# Mutating a minibinder against Weissella flavodoxin

The target was a flavodoxin from Weissella, one of a family of small electron-carrying proteins.

Target sequence: MTKTLIVFYSRSGNTKEVAELIQAMVGGDLIRIETRERRPTNYREEVAKNQLEQETHFLPEIATKIDNFDEYQNVFIGTPTWNMALPQAMVSFLKEYDFSGKVILPFNTNGGYGVGSTFNQIEANINDAKITPGFYTKGGEESKGILFTIKGSYRDSILVQLDKWVKQNYK

The site combined a helical face, running from Y43 to T56 of the target, with neighboring loops that carry W82, N83, G111 and E142. The binder, a 64-residue minibinder, laid its first and third helices against that face and extended its C-terminal tail toward the loops.

Starting binder: DIFKKIIKRQEETIKSLLKEHKFSEKIKKEVEELLEEAKNTKDEEKKIIILGMALTLLAPPDFI

This is the structural model for those sequences.
């Protein structure tokens, strides 16, 4: 029995787009992580809030509830890289659920500076699970101020790479 | 005290960036408006957010 969850956190839409591509490939339940408090809509305010949360190790309260979490054998976990690290909402999520006995397939979108500590943080917060190699792709052009790039022909090129990764690691 | 430490670091970094680099008049004006807002803000958490917005203008983030 292989029940699949695709859970992700996304602001600019790049991580969401990759999560939707994965769902199109493998099916499963697609769930967006949402915080109880609304996040700032202003980009610079969000950057500042994230920096404060990461520096103080604050754990935002998560509004999202994943019913029957124990029934999922395969869990895709999608995150952006925020300030070279995991958004604190994702840290909160990882601490709320028991991943024991599952296969974890991490994926990341970033502005061109890479995954930072995100995959290491996912591994550090998960016990007794098989964690596959992660998929990562550029989901914006931070040096040019472009927040969302996973569309059009670039989306199609990601699809090829993503399909290869899924075939290598899923199941 | 963690908030006061963060505020001190933010203020020092803003001062250093403005001294060491050239910025457009638009950016300098936006930063000065934010600095004035922060000066008039007593809530330390809100002050940190305002100063962080100024830093984002001066040093674009690794944040997507």
């Amino acid at each position: 029995m292989t029940k699949t969850l695709i859970v992700f956190y996304s602001r600019s839409g790049n991580t969401k787009e990759v999560a939707e591509l994965i769902q199109a490939m493998v099916g499963g339940d697609l769930i967006r992580i949402e915080t109880r408090e609304r996040r700032p809509t202003n980009y610079r305010e969000e950057v500042a809030k994230n920096q404060l949360e990461q520096e103080t190790h604050f754990l935002p309260e998560i509004a999202t509830k994943i019913d029957n979490f124990d029934e999922y054998q395969n869990v895709f976990i999608g995150t952006p890289t925020w300030n070279m690290a995991l958004p604190q909402a994702m840290v909160s999520f990882l601490k709320e659920y028991d991943f024991s006995g599952k296969v974890i397939l991490p994926f990341n979108t970033n502005g061109g500076y890479g995954v930072g500590s995100t995959f290491n943080q996912i591994e550090a917060n998960i016990n007794d699970a098989k964690i596959t190699p992660g998929f990562y792709t550029k989901g914006g052009e931070e040096s040019k101020g472009i927040l969302f790039t996973i569309k059009g022909s670039y989306r199609d090129s990601i699809l090829v790479q993503l399909d290869k990764w899924v075939k290598q690691n899923y199941k | 005290d963690i908030f006061k430490k963060i505020i001190k670091r933010q203020e020092e970094t803003i001062k250093s960036l403005l001294k060491e680099h050239k910025f457009s008049e638009k950016i300098k004006k936006e930063v000065e408006e934010l600095l004035e807002e922060a000066k008039n803000t007593k809530d330390e958490e809100k002050k940190i957010i305002i100063l962080g917005m100024a830093l984002t203008l001066l040093a674009p983030p690794d944040f997507i």

None of these binders was made or tested; all structures and binding effects are predictions. A script chose the mutations, applying each set to the incumbent, the best design up to that point. Mutated positions always refer to the binder.

## F to K at position 63

Binding after F to K at position 63 was predicted to be worse than the incumbent's. F63, in the binder's tail, had nestled among the target's Y43, E46, V47, N50 and W82. With lysine there, the complex had no reliable pose. A flexible, charged chain was probably a poor substitute for a ring in this partly aromatic pocket.

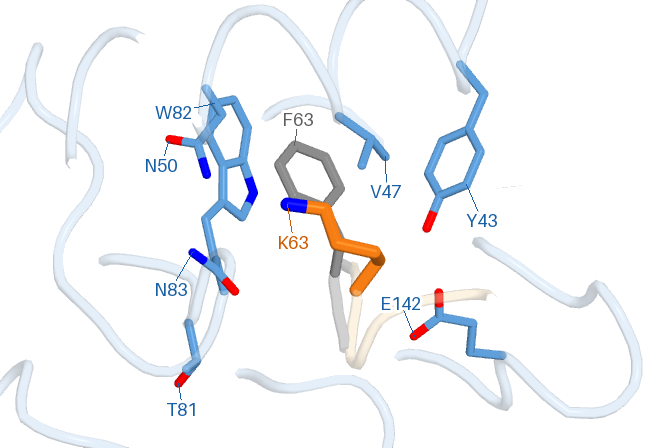
F to K at position 63 near the target's Y43, V47 and W82, with the old side chain gray, the new one orange and target residues blue. Throughout, dashed lines are the polar contacts of just the one model drawn; some don't hold up in repeat predictions, and the text doesn't count them.

## F to A at position 63

The mutant with A at position 63 was predicted to bind the target worse. Again its placement was uncertain. Alanine adds no charge, so simply leaving the pocket between the target's Y43 and W82 unfilled seemed enough to do harm.

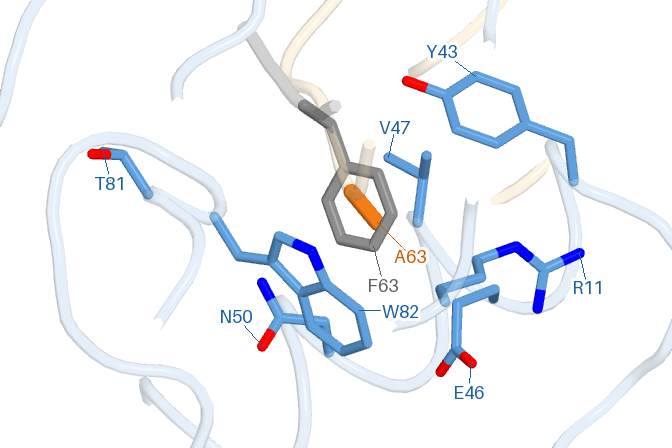
F to A at position 63, with the target's Y43, V47, N50 and W82.

## R to L at position 9

With R to L at position 9, the mutant was expected to bind less tightly than the incumbent. R9, on the binder's first helix, had formed a salt bridge with the target's E55. Leucine cannot pair with a carboxylate, which may be why no dependable pose emerged.

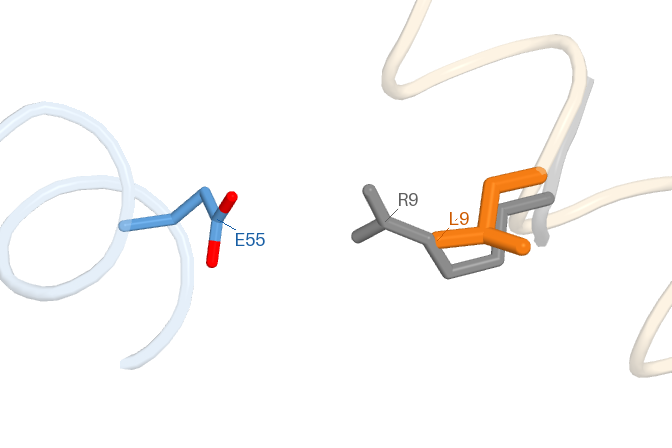
R to L at position 9, beside the target's E55.

## R to M at position 9

Predicted binding after R to M at position 9 also fell below the incumbent's, and the pose was again unresolved. Methionine keeps much of arginine's length and flexibility but not its charge, suggesting that reach alone did not satisfy the target's E55.

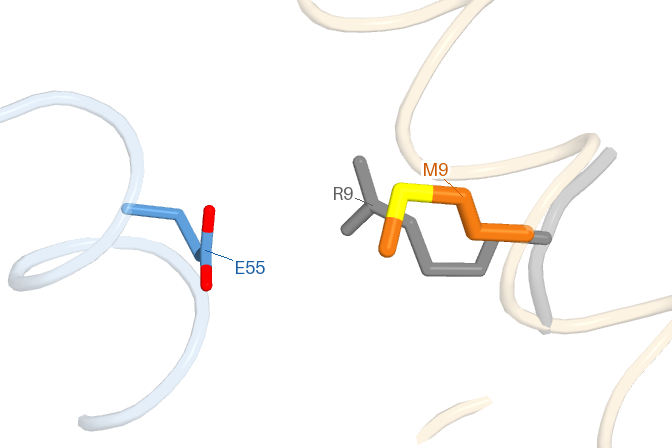
R to M at position 9, beside the target's E55.

## L to V at position 57 and F to Q at position 63

The mutant combining L to V at position 57 with F to Q at position 63 was predicted to bind the target better. V57, on the third helix, rested against the target's R44 as leucine had. Q63 kept the packing on V47, N50 and W82, lost it on Y43, and hydrogen-bonded to N50 and the backbone of E46. Elsewhere, the binder's E30 gained a salt bridge to R44. This mutant alone could not say which mutation helped. It became the incumbent, and both were carried forward.

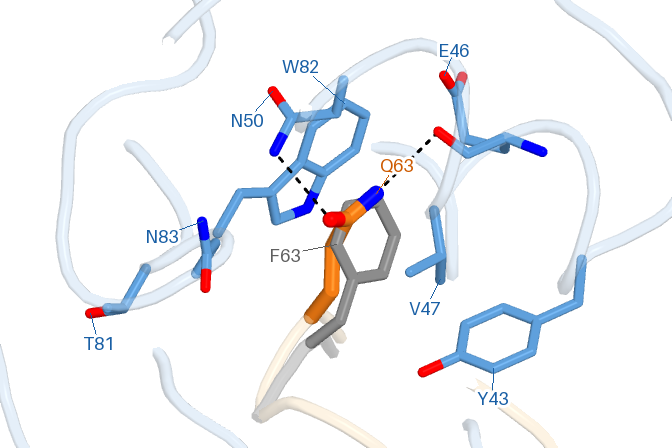
F to Q at position 63, among the target's E46, V47, N50 and W82.

## E to N at position 30

E to N at position 30 gave a mutant expected to bind less tightly than the incumbent. E30, on the second helix, had paired with the target's R44, whereas the shorter, neutral asparagine only grazed it. The missing salt bridge was the likely cost.

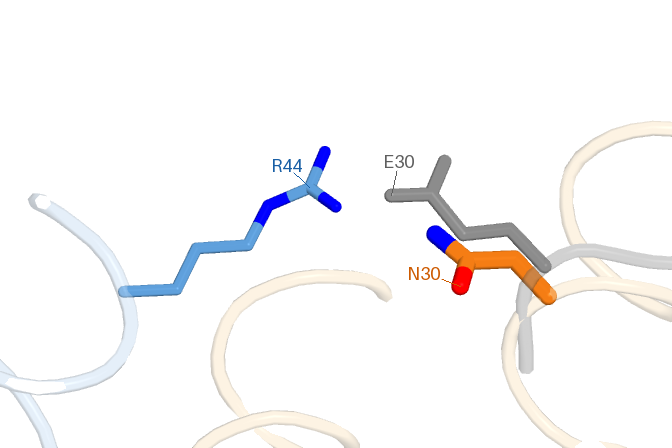
E to N at position 30, opposite the target's R44.

## G to Y at position 52

Binding after G to Y at position 52 was predicted to be far worse than the incumbent's. G52, on the third helix, had only brushed the target's A48. Tyrosine packed against A48, Q51 and L52 and hydrogen-bonded to E55, and the binder's I49 reached L52. But the binder's F3 lost the target's L52, and its T56 lost R44. The ring may have wedged the helices apart, buying new contacts at the expense of a close fit.

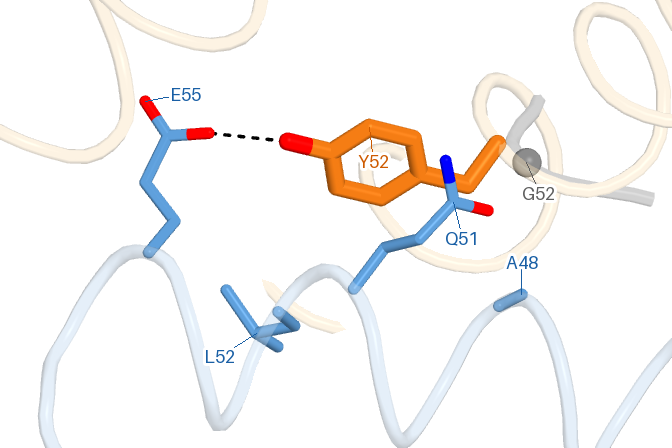
G to Y at position 52, facing the target's A48, Q51, L52 and E55.

## P to K at position 61

The mutant with P to K at position 61 was predicted to bind the target worse. Like the proline, K61 lay against the target's V47. It also added backbone hydrogen bonds to Y43 and E142, while the binder's Q63 picked up Y43. These contacts did not explain the decline; perhaps the tail missed proline's rigidity.

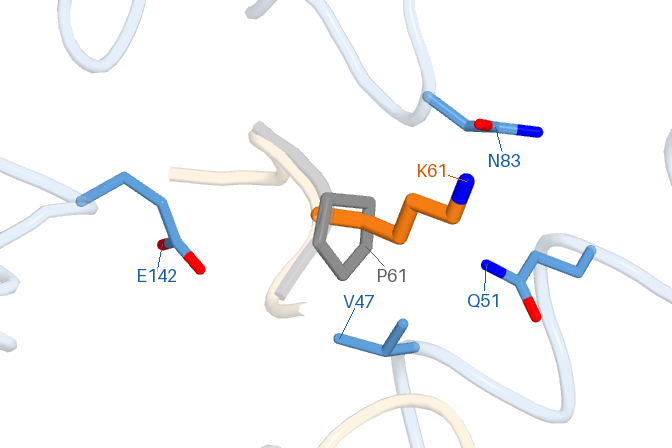
P to K at position 61, near the target's V47, N83 and E142.

## E to N at position 30 and E to K at position 45

Pairing E to N at position 30 with E to K at position 45 was expected to loosen binding relative to the incumbent. The salt bridge to the target's R44 disappeared, as did the packing of the binder's E45, on the third helix, against the target's L52. Neither new residue made a lasting contact. N30 had already hurt alone, so the effect of K45 was unclear.

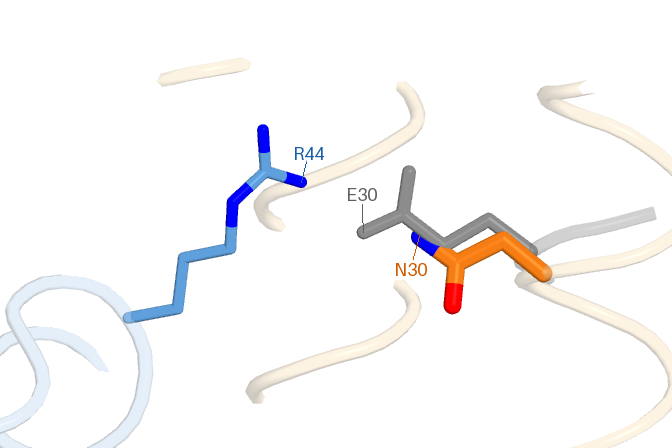
E to N at position 30, with the target's R44.

## Q to F at position 63

Binding after Q to F at position 63 was predicted to be better than the incumbent's. The restored ring gave up glutamine's hydrogen bonds but packed against the target's Y43, E46, V47, N50 and W82, and its backbone bonded to Y43. Filling the pocket apparently outweighed the polar contacts.

This mutant became the incumbent. It differed from the start only by V57, which pointed to L to V at position 57 as the useful half of the earlier pair, although both residues touched R44 and the reason remained unclear.

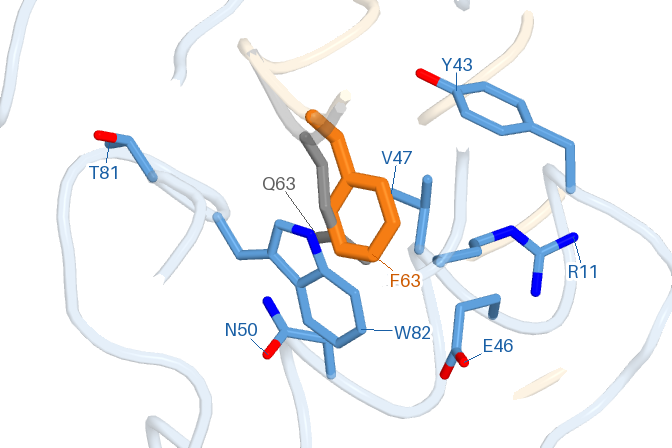
Q to F at position 63, among the target's Y43, E46, V47, N50 and W82.

## P to M at position 61

The mutant with P to M at position 61 was predicted to bind the target far worse. In this incumbent, P61 sat against the target's V47 and N83; with methionine, no trustworthy pose remained. Hydrophobicity was apparently no replacement for a ring that restrains the backbone.

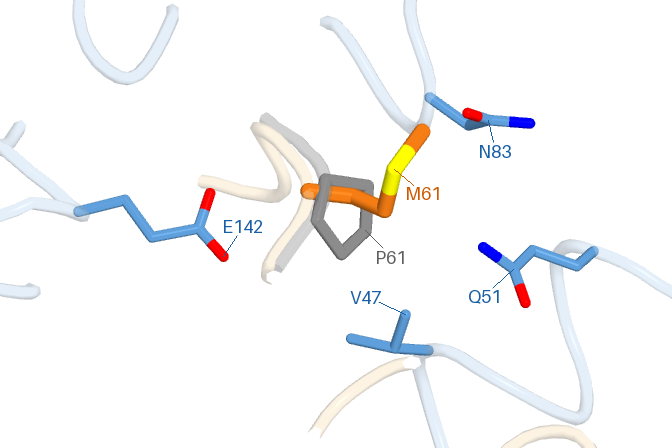
P to M at position 61, near the target's V47, Q51 and N83.

## I to M at position 6

With I to M at position 6, the mutant was expected to bind less tightly than the incumbent. I6, on the first helix, had leaned on the target's E55. Methionine kept that contact and added L52, while the binder's I2 reached the target's T56. The broader contact offered no explanation for the setback.

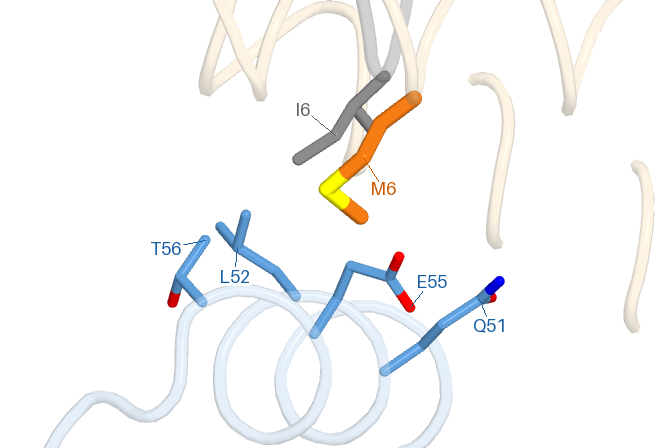
I to M at position 6, near the target's L52, E55 and T56.

## R to K at position 9 and P to S at position 61

Binding after R to K at position 9 and P to S at position 61 was predicted to be far worse than the incumbent's. The binder could not be placed with confidence. Lysine kept the charge facing the target's E55 but has a shorter reach, and serine removed the rigid ring beside V47 and N83. Either change, or both, could have been responsible.

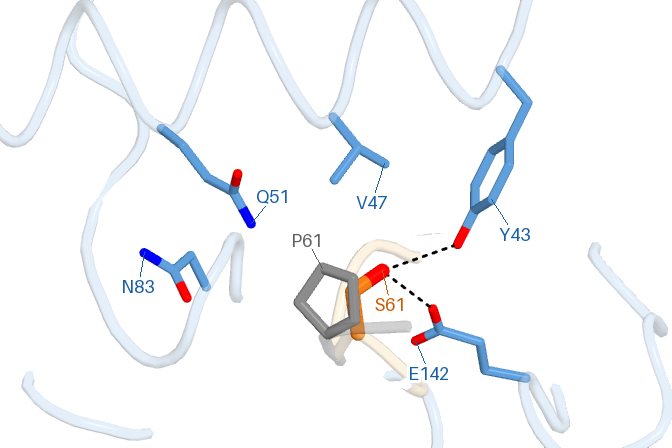
P to S at position 61, near the target's V47 and N83.

## T to V at position 56 and A to M at position 59

The mutant with T to V at position 56 and A to M at position 59 was predicted to bind the target worse. V56, on the third helix, packed against the target's R44 and V47 just as the similarly shaped threonine had. Position 59, in the tail, made no persistent contact before or after. The binder's D62 lost its packing on the target's G111, hinting at a shifted tail, but neither mutation could be singled out.

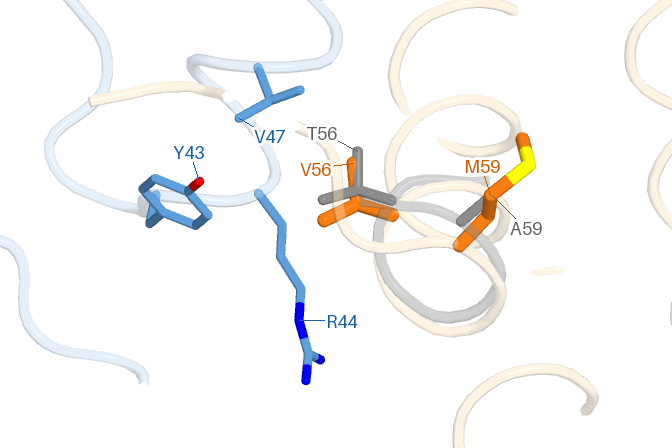
T to V at position 56 and A to M at position 59, with the target's Y43, R44 and V47.

## P to Q at position 61

P to Q at position 61 gave a mutant expected to bind far less tightly than the incumbent. No clear pose replaced the one in which proline met the target's V47 and N83. Charged, hydrophobic and neutral polar replacements had now each fared worse, consistent with a need for proline's shape and stiffness.

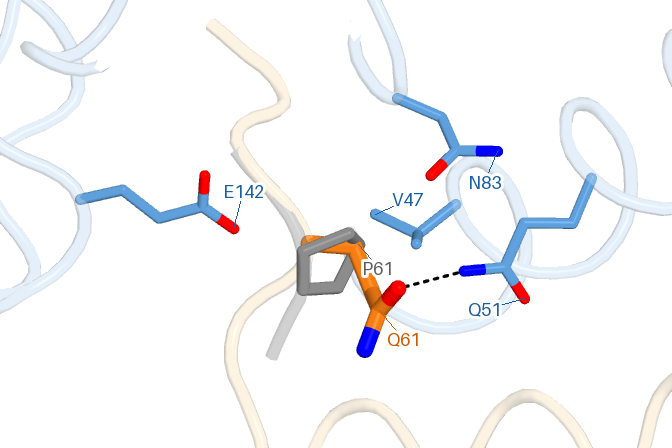
P to Q at position 61, near the target's V47, Q51 and N83.

## I to E at position 64

Binding after I to E at position 64 was predicted to be far better than the incumbent's. The binder's last residue had lain against the target's G111, G140 and L147. Glutamate instead hydrogen-bonded to S12, N14, T109 and the backbone of G140, made a backbone-to-backbone bond with T81, and packed against N110 and G139.

The binder's T56 also gained the target's Y43, and P60 reached S143, though D62 and F63 lost hydrogen bonds to Y113 and Y43, respectively. A carboxylate probably suited this pocket because its hydroxyl, amide and backbone groups offer hydrogen bonds that an isoleucine side chain cannot accept. This mutant became the incumbent.

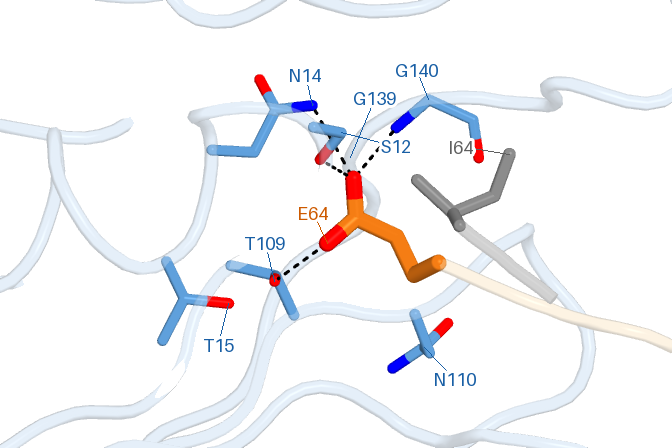
I to E at position 64, among the target's S12, N14, T109 and G140.

## I to Q at position 6 and F to L at position 63

The mutant with I to Q at position 6 and F to L at position 63 was predicted to bind the target far worse. Its pose was undetermined. Glutamine put a polar group where I6 had packed on the target's E55, and leucine offered the Y43 and W82 pocket a smaller, nonaromatic filling. Their effects could not be separated.

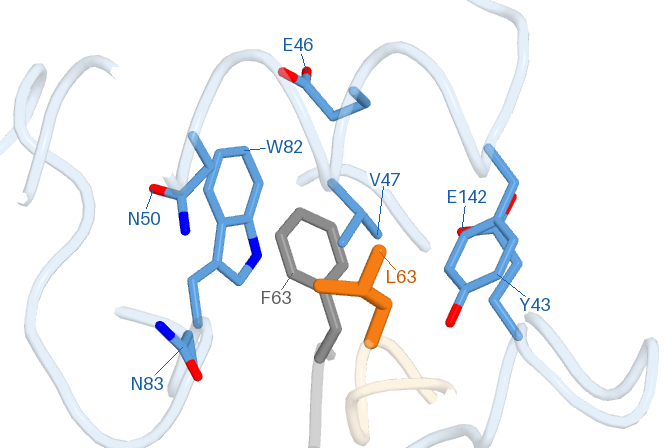
F to L at position 63, laid onto the earlier design's pose, with the target's Y43, V47 and W82.

## T to N at position 56

With T to N at position 56, the mutant was expected to bind far less tightly than the incumbent. Threonine had packed against the target's Y43, R44 and V47. Asparagine hydrogen-bonded to Q51 and, through its backbone, to R44, but kept only the packing on V47. The new bonds seemingly did not make up for a compact, branched side chain.

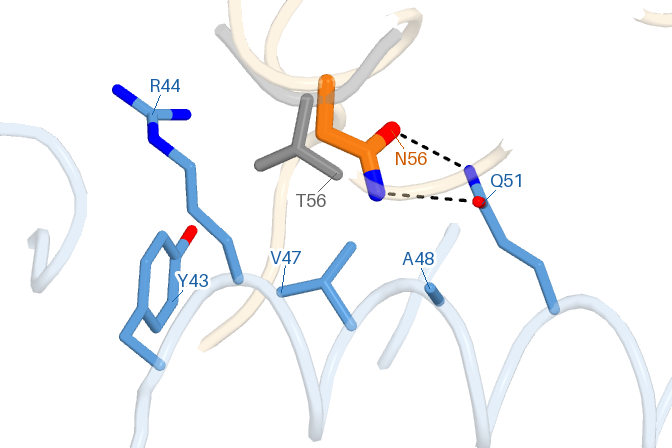
T to N at position 56, near the target's Y43, R44, V47 and Q51.

## T to G at position 56

Binding after T to G at position 56 was predicted to be far worse than the incumbent's, with no convincing pose. Glycine left nothing to pack against the target's Y43, R44 and V47, and may also have loosened the binder's third helix.

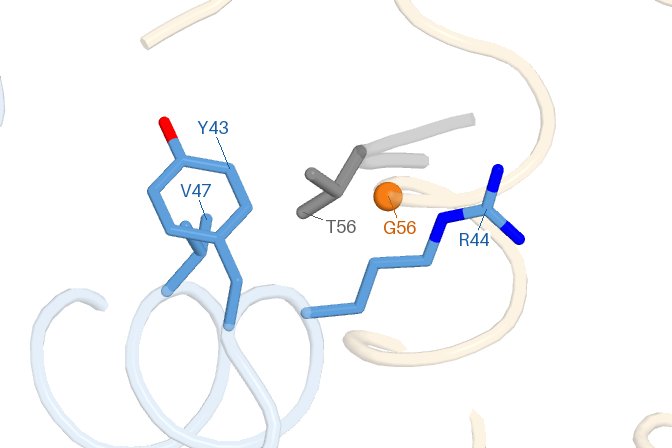
T to G at position 56, with the target's Y43, R44 and V47.

## The final design

The best design overall carried L to V at position 57 and I to E at position 64. It was predicted to bind far better than the start, with a confidently modelled interface.

Final binder: DIFKKIIKRQEETIKSLLKEHKFSEKIKKEVEELLEEAKNTKDEEKKIIILGMALTVLAPPDFE

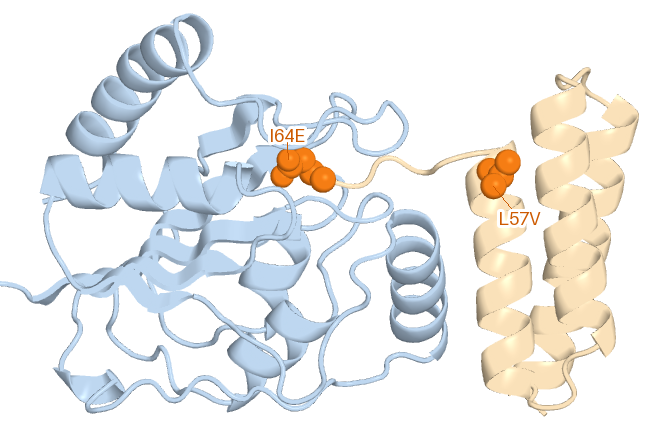
The final complex, with the target pale blue, the binder pale orange and the side chains that differ from the start as orange spheres.

## What this target wants

In the binder's tail, the predictions favored glutamate at position 64 for the polar pocket around the target's S12, N14 and T109, phenylalanine at 63 between Y43 and W82, and a rigid proline at 61 against V47.

Along the helices, they favored complementary charges, with the binder's R9 facing the target's E55 and its E30 facing R44. They also preferred compact, branched side chains: threonine at 56 and valine at 57 beside the target's R44, and isoleucine at 6 against E55.

They argued against neutralizing either salt bridge, emptying the pockets at positions 56 and 63, replacing P61, or putting a bulky ring at position 52. Extra contacts alone were a poor guide, since several mutants gained them and were still predicted to bind worse.